An antibody Fv against a Methylophaga glutaredoxin domain

The binder covered a mostly helical surface of its target, a glutaredoxin domain-containing protein from Methylophaga. At its center ran a helix rich in arginine and lysine, bordered by a hydrophobic patch. Every structure and binding effect described here was predicted by computer, not measured.

Target sequence: MGRLLIILGLFIGLSQLNLVQDVVNPPRDFSTLKYEPVVLYSTSWCGYCAKTRRFFERNKINYVEYDIEKSATAKREYDNLGGGGVPLVLVDRQLVRGYNPSLVVQFLDEFAAKTKQQAS

Starting Fv: VH: QVQLVQSGGEVKKPGASVKVSCKASGYTFTDYYLSWVRQAPGQGLEWMGWIFILIGKTNYEQKFQGRVTMTTDTSTGTAYMELRSLTSDDTAVYYCARENWGDSEYDFYFAMDVWGQGTTVTVSS VL: DIQLTQSPDSLAVSLGERATINCKSSQSLYYSSVNKNELAWYQQKPGQPPKLLIYWASTRASGVPDRFSGSGSGTDFTLTISSLQAEDVAVYYCQQYLKLPFTFGGGTKVDIK

A model of the two together, with the target as the first chain:
């Protein structure tokens, strides 16, 4: 597994993701996405990796995970992305450093919007 | 000081709705999940559902699905739980409770570490 | 759904003696990502909201006296009060947070004998 291909998916949502400017966010259901663009680079001992994993699980965000200590290929991909610590998350090839649910959801919403526009 | 302060008790007739508020203070409201738990007189605790405030994602226990709506107003740090089509079986004390999630990489867990004082809802004709 | 069964339903214990409360889960509560069992214990005194005592089956919450301890793994869990005090008269609940929906045990009422 040398280079990762990001799997595209669709969101079902009614509002812009910007919790700071918005008073109420509508509910989101990520479980209907056919393809998940989410990749997690992690280690088994990393606390924020576990927190990120739990965030994905509780919110039904499908993802592919690579342990950079158990795969030389994953380690090279991680290093090519600049390294700098785990967790390292890609959402539709967009980089999210560390535990950051807001940015993950923002990029997933952008991905869903692009997919809808391309289909029309 | 971390606290959750709930709205006052209410008496409702069957078929009505109730909306309970829960005002959070002393912590970053959007970093946490917030659960609603109820307790009928002389009975145990029943989890109703939660909301992850940062992204607005809710999960409801199946028996409440379709009757409950959990929302927040992040500008005031206030959570709301609305329960519709009330029956006498809905007579209970309703609690909001913070799920411990936002403190650090080492102490994240979904146990309820801060509770509101409870709101008594009585449904009678 | 994960069912939790507490035993006994009630117990009476002399001041200064040990109280033991059991909670049995219908499924393992072990979560491999953090290597912990996702079980909590709560204390509820009359007219008050529940108070968190124990999380991760055996980790004492901040400010909880060390006479409270949790033990067990997998499906079988125990809350122990090593030396019962008057202020410990309450109902005690276990709760799992491994899988949604979150569920509670039926409660164990602890009284002074």
């Amino acid at each position: 597994m040398g280079r990762l291909l990001i799997i595209l998916g669709l969101f079902i949502g009614l509002s812009q993701l910007n919790l700071v400017q918005d008073v109420v966010n509508p509910p989101r259901d990520f479980s209907t996405l056919k393809y998940e663009p989410v990749v997690l680079y992690s280690t088994s001992w990393c606390g924020y990796c576990a927190k990120t994993r739990r965030f994905f699980e509780r919110n039904k965000i499908n993802y592919v995970e690579y342990d950079i200590e158990k795969s030389a290929t994953a380690k090279r991909e991680y290093d090519n992305l600049g390294g700098g610590g785990v967790p390292l998350v890609l959402v539709d090839r967009q980089l999210v450093r560390g535990y950051n649910p807001s940015l993950v959801v923002q990029f997933l919403d952008e991905f869903a919007a692009k997919t809808k526009q391309q289909a029309s | 000081q971390v606290q959750l302060v709930q709205s006052g008790g209410e008496v409702k007739k069957p078929g009505a709705s109730v909306k309970v508020s829960c005002k959070a203070s002393g912590y970053t409201f959007t970093d946490y999940y917030l659960s609603w738990v109820r307790q009928a007189p002389g009975q145990g605790l029943e989890w109703m559902g939660w909301i992850f405030i940062l992204i607005g994602k809710t999960n409801y226990e199946q028996k409440f699905q379709g009757r409950v709506t959990m929302t927040t107003d992040t500008s005031t740090g206030t959570a709301y739980m609305e329960l519709r089509s009330l029956t006498s079986d809905d007579t209970a004390v309703y609690y909001c409770a913070r799920e411990n999630w936002g403190d650090s990489e080492y102490d994240f867990y979904f146990a309820m570490d801060v509770w509101g004082q409870g709101t008594t809802v009585t449904v009678s004709s | 759904d994960i069912q939790l069964t507490q035993s006994p339903d009630s117990l009476a214990v002399s001041l200064g003696e040990r109280a033991t409360i059991n909670c049995k889960s219908s499924q393992s509560l072990y979560y491999s990502s953090v290597n912990k069992n996702e079980l909590a214990w709560y204390q509820q005194k009359p007219g008050q909201p529940p108070k968190l005592l124990i999380y991760w089956a055996s980790t004492r919450a901040s400010g909880v006296p060390d006479r409270f301890s949790g033990s067990g793994s997998g499906t079988d869990f125990t809350l122990t009060i090593s030396s019962l005090q008057a202020e410990d008269v309450a109902v005690y609940y276990c709760q799992q947070y491994l899988k949604l929906p979150f569920t509670f045990g039926g409660g164990t009422k602890v009284d002074i004998k």

Numbering runs sequentially along each chain, without an antibody scheme. Binder residues are marked heavy-chain or light-chain. Each mutant was compared with the reference, the best design up to that point.

1. Heavy-chain F108Y came with light-chain S33I. The phenylalanine had rested against target A50, K51 and R54, and the serine had hydrogen-bonded to target R53. As for this pair, the binder ended up with much worse predicted binding. No reliable complex emerged, so the responsible substitution remained unknown.

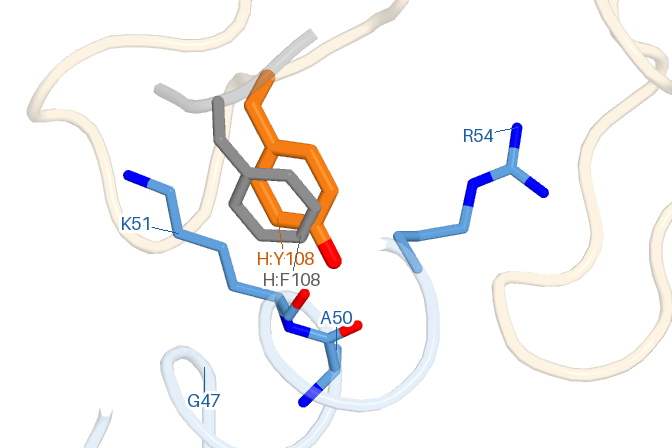
Heavy-chain F108Y beside target G47, A50, K51 and R54, with the old side chain gray, the new one orange and target residues blue. The close-ups each come from a single predicted structure, whose polar contacts are dashed; a bond that most other predictions lack is treated as absent in the text.

2. Light-chain Y31F altered a tyrosine that lay against target R54 and E57 and hydrogen-bonded to the latter. This mutant was predicted to bind the target worse. Its placement was uncertain, but phenylalanine lacks only the hydroxyl, suggesting that the hydrogen bond mattered.

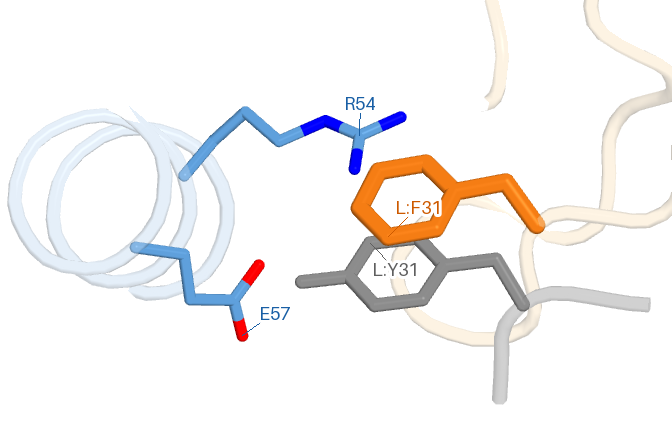
Light-chain Y31F beside target R54 and E57.

3. Heavy-chain G102L and F108H replaced a glycine that grazed target K51 and the ring covering target A50, K51 and R54. With both, predicted binding weakened sharply. The complex could not be modelled confidently. Added bulk, reduced loop flexibility or the more polar ring could have been responsible.

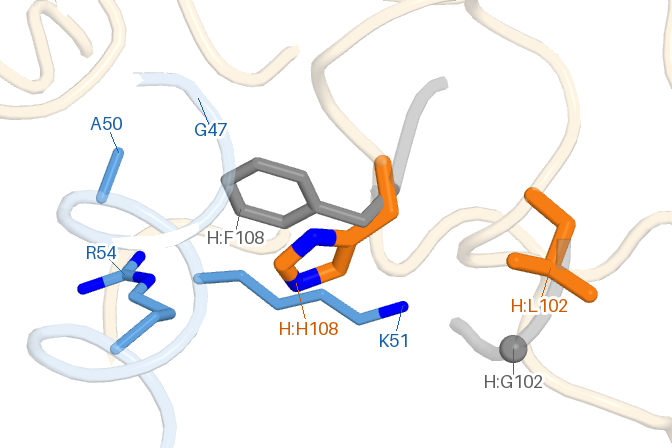
Heavy-chain F108H and G102L, overlaid on the reference pose, with target G47, A50, K51 and R54.

4. Heavy-chain G56D, K57R and E105P came together. The glycine had brushed target P27, the lysine had contacted target R28 and N59, and the glutamate had lain against target G47 and Y48. If these substitutions were made, the prediction indicated, binding would probably be greatly improved. This mutant became the reference. Arginine hydrogen-bonded to the target N59 backbone, proline kept the glutamate's contacts, and aspartate found no lasting partner. The new bond or a stiffer CDR-H3 may have helped, but neither was tested alone.

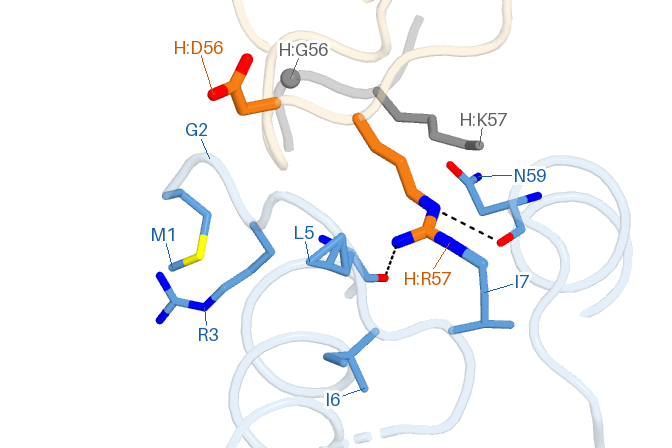
Heavy-chain K57R and G56D with target M1, G2, R3, L5, I6, I7 and N59.

5. Heavy-chain F110V and light-chain E38I replaced a ring touching target R58 and a glutamate salt-bridged to target R54. Built from the new reference, this mutant was predicted to be by far the weaker binder. It yielded no dependable structure. Depriving target R54 of its countercharge was a plausible cost, though the valine may have contributed.

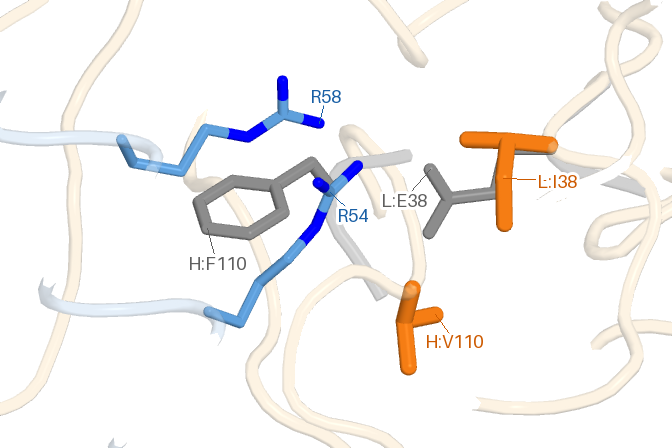
Light-chain E38I and heavy-chain F110V, overlaid on the reference pose, with target R54 and R58.

6. Heavy-chain W50Q, N59Q and F108D changed a tryptophan against target R58, an asparagine skimming target K60, and the ring over target A50, K51 and R54. As for this trio, computed binding ended up worse. Heavy-chain D108 formed a salt bridge with target K51, and heavy-chain Q59 hydrogen-bonded to the target R58 backbone. However, heavy-chain Q50 scarcely reached that arginine, and heavy-chain W101 lost its backbone hydrogen bond to target K51. The added contacts apparently could not compensate for the missing aromatic surfaces.

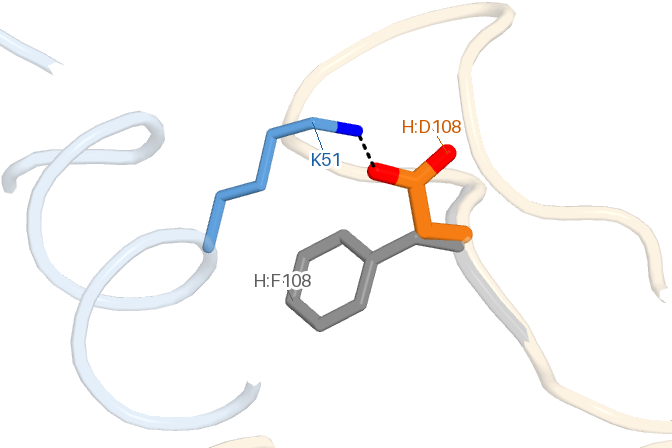
Heavy-chain F108D and target K51, with the old binder overlaid on the new pose.

7. Heavy-chain D56N neutralized an aspartate that had no consistent target contact. The mutant was expected to bind about as well, and the reference stayed. Asparagine likewise found no steady partner, suggesting that charge here mattered little.

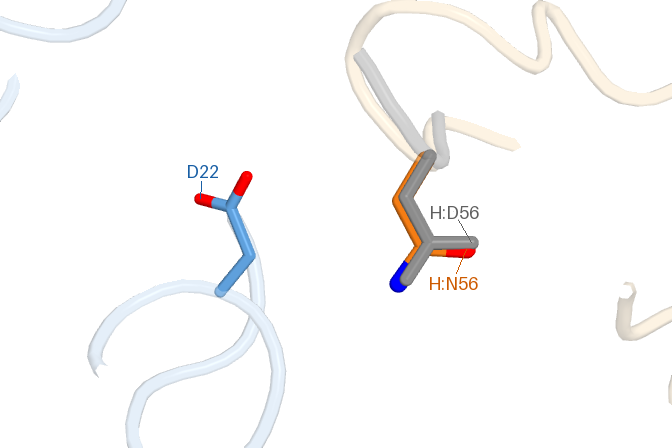
Heavy-chain D56N and target D22, with the old binder overlaid on the new pose.

8. Heavy-chain L54G and F108Y accompanied light-chain Y97P. Leucine had touched target P101, phenylalanine had covered target A50, K51 and R54, and the tyrosine's backbone had hydrogen-bonded to target R58. With these substitutions, modelled binding weakened greatly. Glycine only grazed target S102, and the new tyrosine bonded to the target A50 backbone but no longer packed against target R54. Proline's backbone bonded to target R54 and R58, while hydrogen bonds from heavy-chain S104 and light-chain S33 and L98 disappeared. The scattered losses probably outweighed the gains.

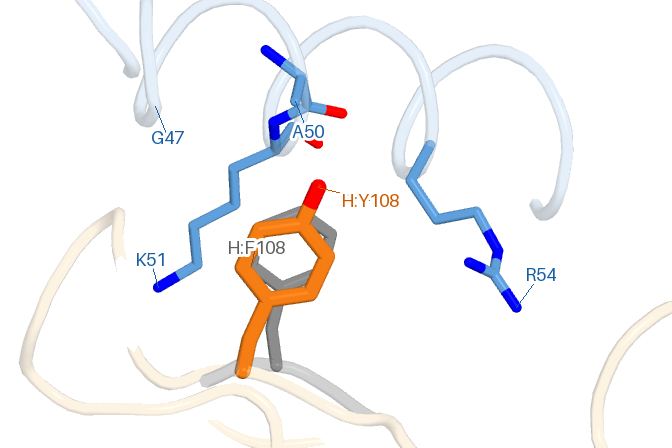
Heavy-chain F108Y with target G47, A50, K51 and R54.

9. Heavy-chain Y106H and light-chain F102R replaced rings resting on target G47 and R58, respectively. If both were made, binding would probably be severely compromised, according to the prediction. No trustworthy arrangement emerged. Repulsion between the new arginine and target R58 was one possible cause.

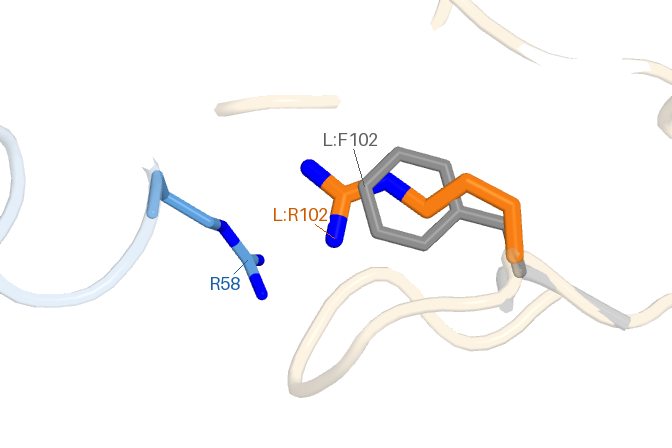
Light-chain F102R, overlaid on the reference pose, with target R58.

10. Heavy-chain Y33K replaced a tyrosine hydrogen-bonded to target N59. The mutant was built from the reference and was predicted to be much the weaker binder. Its contacts were uncertain, but lysine probably sacrificed that bond while bringing positive charge near target R58.

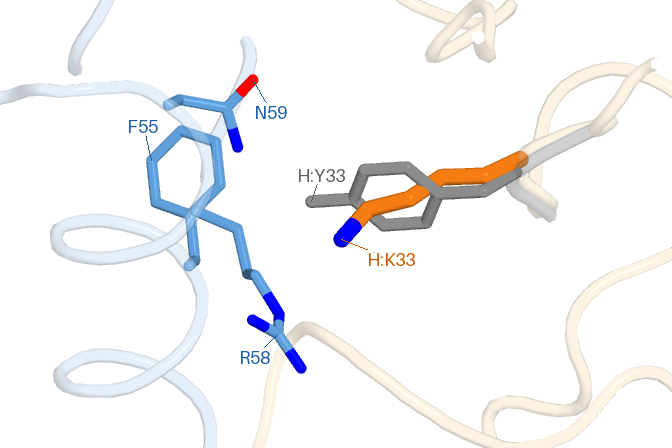
Heavy-chain Y33K, overlaid on the reference pose, with target F55, R58 and N59.

11. Heavy-chain I53P came with light-chain L100E. The isoleucine had lacked a stable target contact, and the leucine had just reached target R58. As for this pair, the binder ended up with better predicted binding and became the reference. Light-chain E100 and the existing heavy-chain E99 both formed salt bridges with target R58, which lost its hydrogen bonds to the light-chain Y97 and L98 backbones. Charge pairing was the likeliest benefit, although the proline, without a steady contact itself, might have shaped CDR-H2.

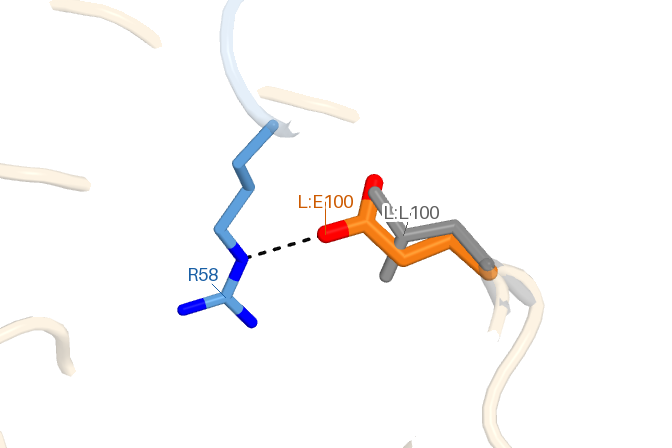
Light-chain L100E and target R58, with the old binder overlaid on the new pose.

12. Heavy-chain F110P replaced a ring that now contacted both target R54 and R58. With this substitution, predicted binding improved, and the mutant became the reference. Proline kept both contacts. Heavy-chain R57 gained a hydrogen bond to target N59, heavy-chain W101 traded packing on target Y99 for target R58, and light-chain F102 loosened against that arginine. The compact, rigid proline may have steadied CDR-H3 and let its neighbors settle.

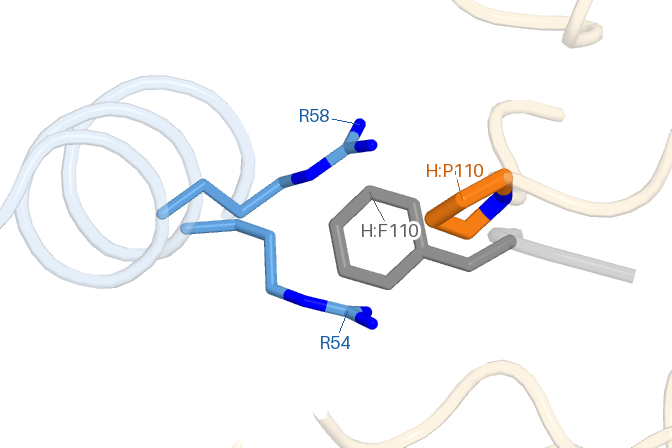
Heavy-chain F110P beside target R54 and R58.

13. Heavy-chain Y33L and R57Y joined light-chain F102A. The tyrosine had touched target R58 and hydrogen-bonded to target N59. The arginine had lain against target P27 and F30 and bonded to target R28 and N59, while the phenylalanine had only brushed target R58. This mutant was predicted to bind far worse. It could not be placed reliably, but disrupted hydrogen bonding around target N59 was a reasonable suspect.

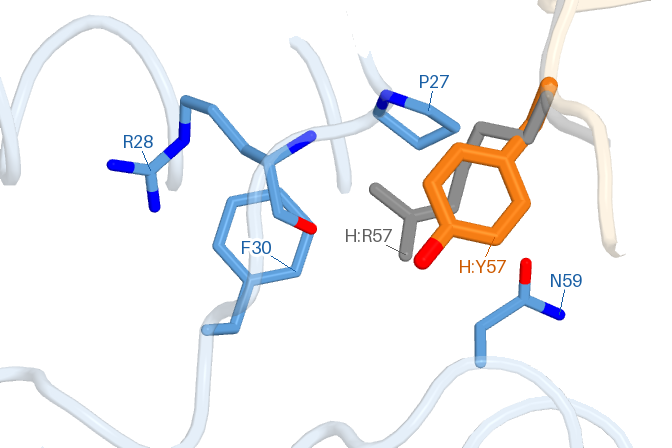
Heavy-chain R57Y, overlaid on the reference pose, with target P27, R28, F30 and N59.

14. Heavy-chain F52H, R57Q and P110L changed the ring against target F55 and P101, the arginine spanning target P27, R28, F30 and N59, and the proline against target R54 and R58. If all were made, binding would be expected to suffer greatly. Histidine held no steady contact. Glutamine kept the hydrogen bond to the target R28 backbone but merely touched target N59, and leucine retained the proline's partners. Lost packing, hydrogen bonds or rigidity could each have contributed.

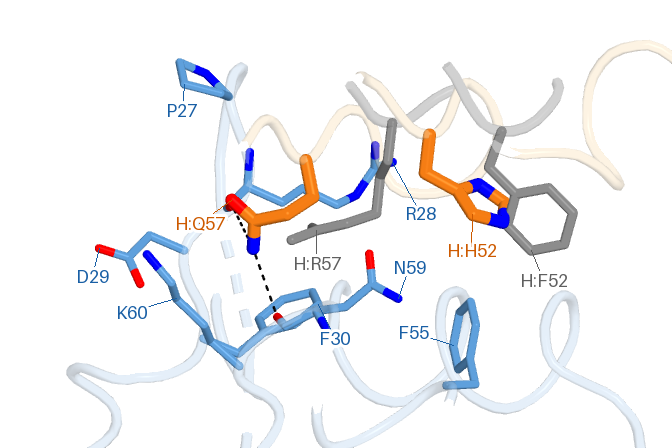
Heavy-chain R57Q and F52H with target P27, R28, D29, F30, F55, N59 and K60.

15. Heavy-chain W50D replaced the tryptophan lying against target R58. Built from the reference, the mutant was computed to be the weaker binder. Aspartate formed a salt bridge with that arginine, but heavy-chain R57 lost a hydrogen bond to target N59 and approached the like-charged target K60. With glutamates already beside it, target R58 probably benefited more from a broad ring than from another acid.

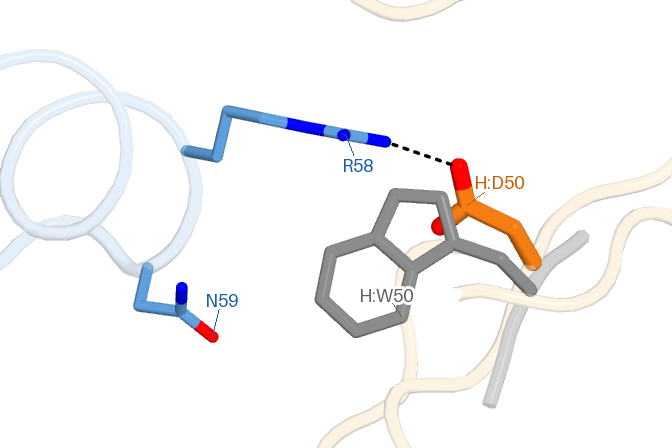
Heavy-chain W50D beside target R58 and N59.

The best design was mutant 12, predicted to bind far better than the starting Fv, with a confidently modelled interface. It carried heavy-chain I53P, G56D, K57R, E105P and F110P, plus light-chain L100E.

Final Fv: VH: QVQLVQSGGEVKKPGASVKVSCKASGYTFTDYYLSWVRQAPGQGLEWMGWIFPLIDRTNYEQKFQGRVTMTTDTSTGTAYMELRSLTSDDTAVYYCARENWGDSPYDFYPAMDVWGQGTTVTVSS VL: DIQLTQSPDSLAVSLGERATINCKSSQSLYYSSVNKNELAWYQQKPGQPPKLLIYWASTRASGVPDRFSGSGSGTDFTLTISSLQAEDVAVYYCQQYLKEPFTFGGGTKVDIK

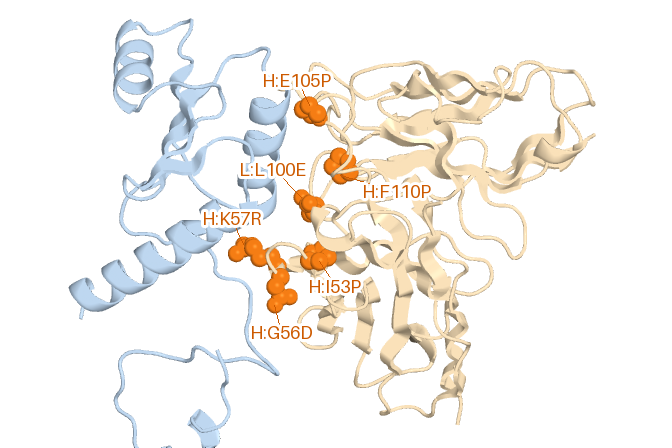
The final complex, with the target pale blue, the binder pale orange and side chains differing from the start as orange spheres.

Overall, the predictions favored surrounding target R54 and R58 with both acids and rings. Light-chain E38 and E100 and heavy-chain E99 supplied charge, while heavy-chain Y33, W50, W101 and F108 supplied aromatic surfaces. They also favored proline at heavy-chain 110, hydrogen bonds from heavy-chain Y33 and R57 to target N59, and the light-chain Y31 hydroxyl toward target E57. Hydrophobic heavy-chain F52, L54 and I55 covered target F55, P101 and V105. The predictions disfavored adding positive charge near target R58 or trading contacting aromatics for smaller polar residues, even when a salt bridge resulted. Support was most direct at heavy-chain 33, 50 and 110 and light-chain 31, where substitutions were tested alone.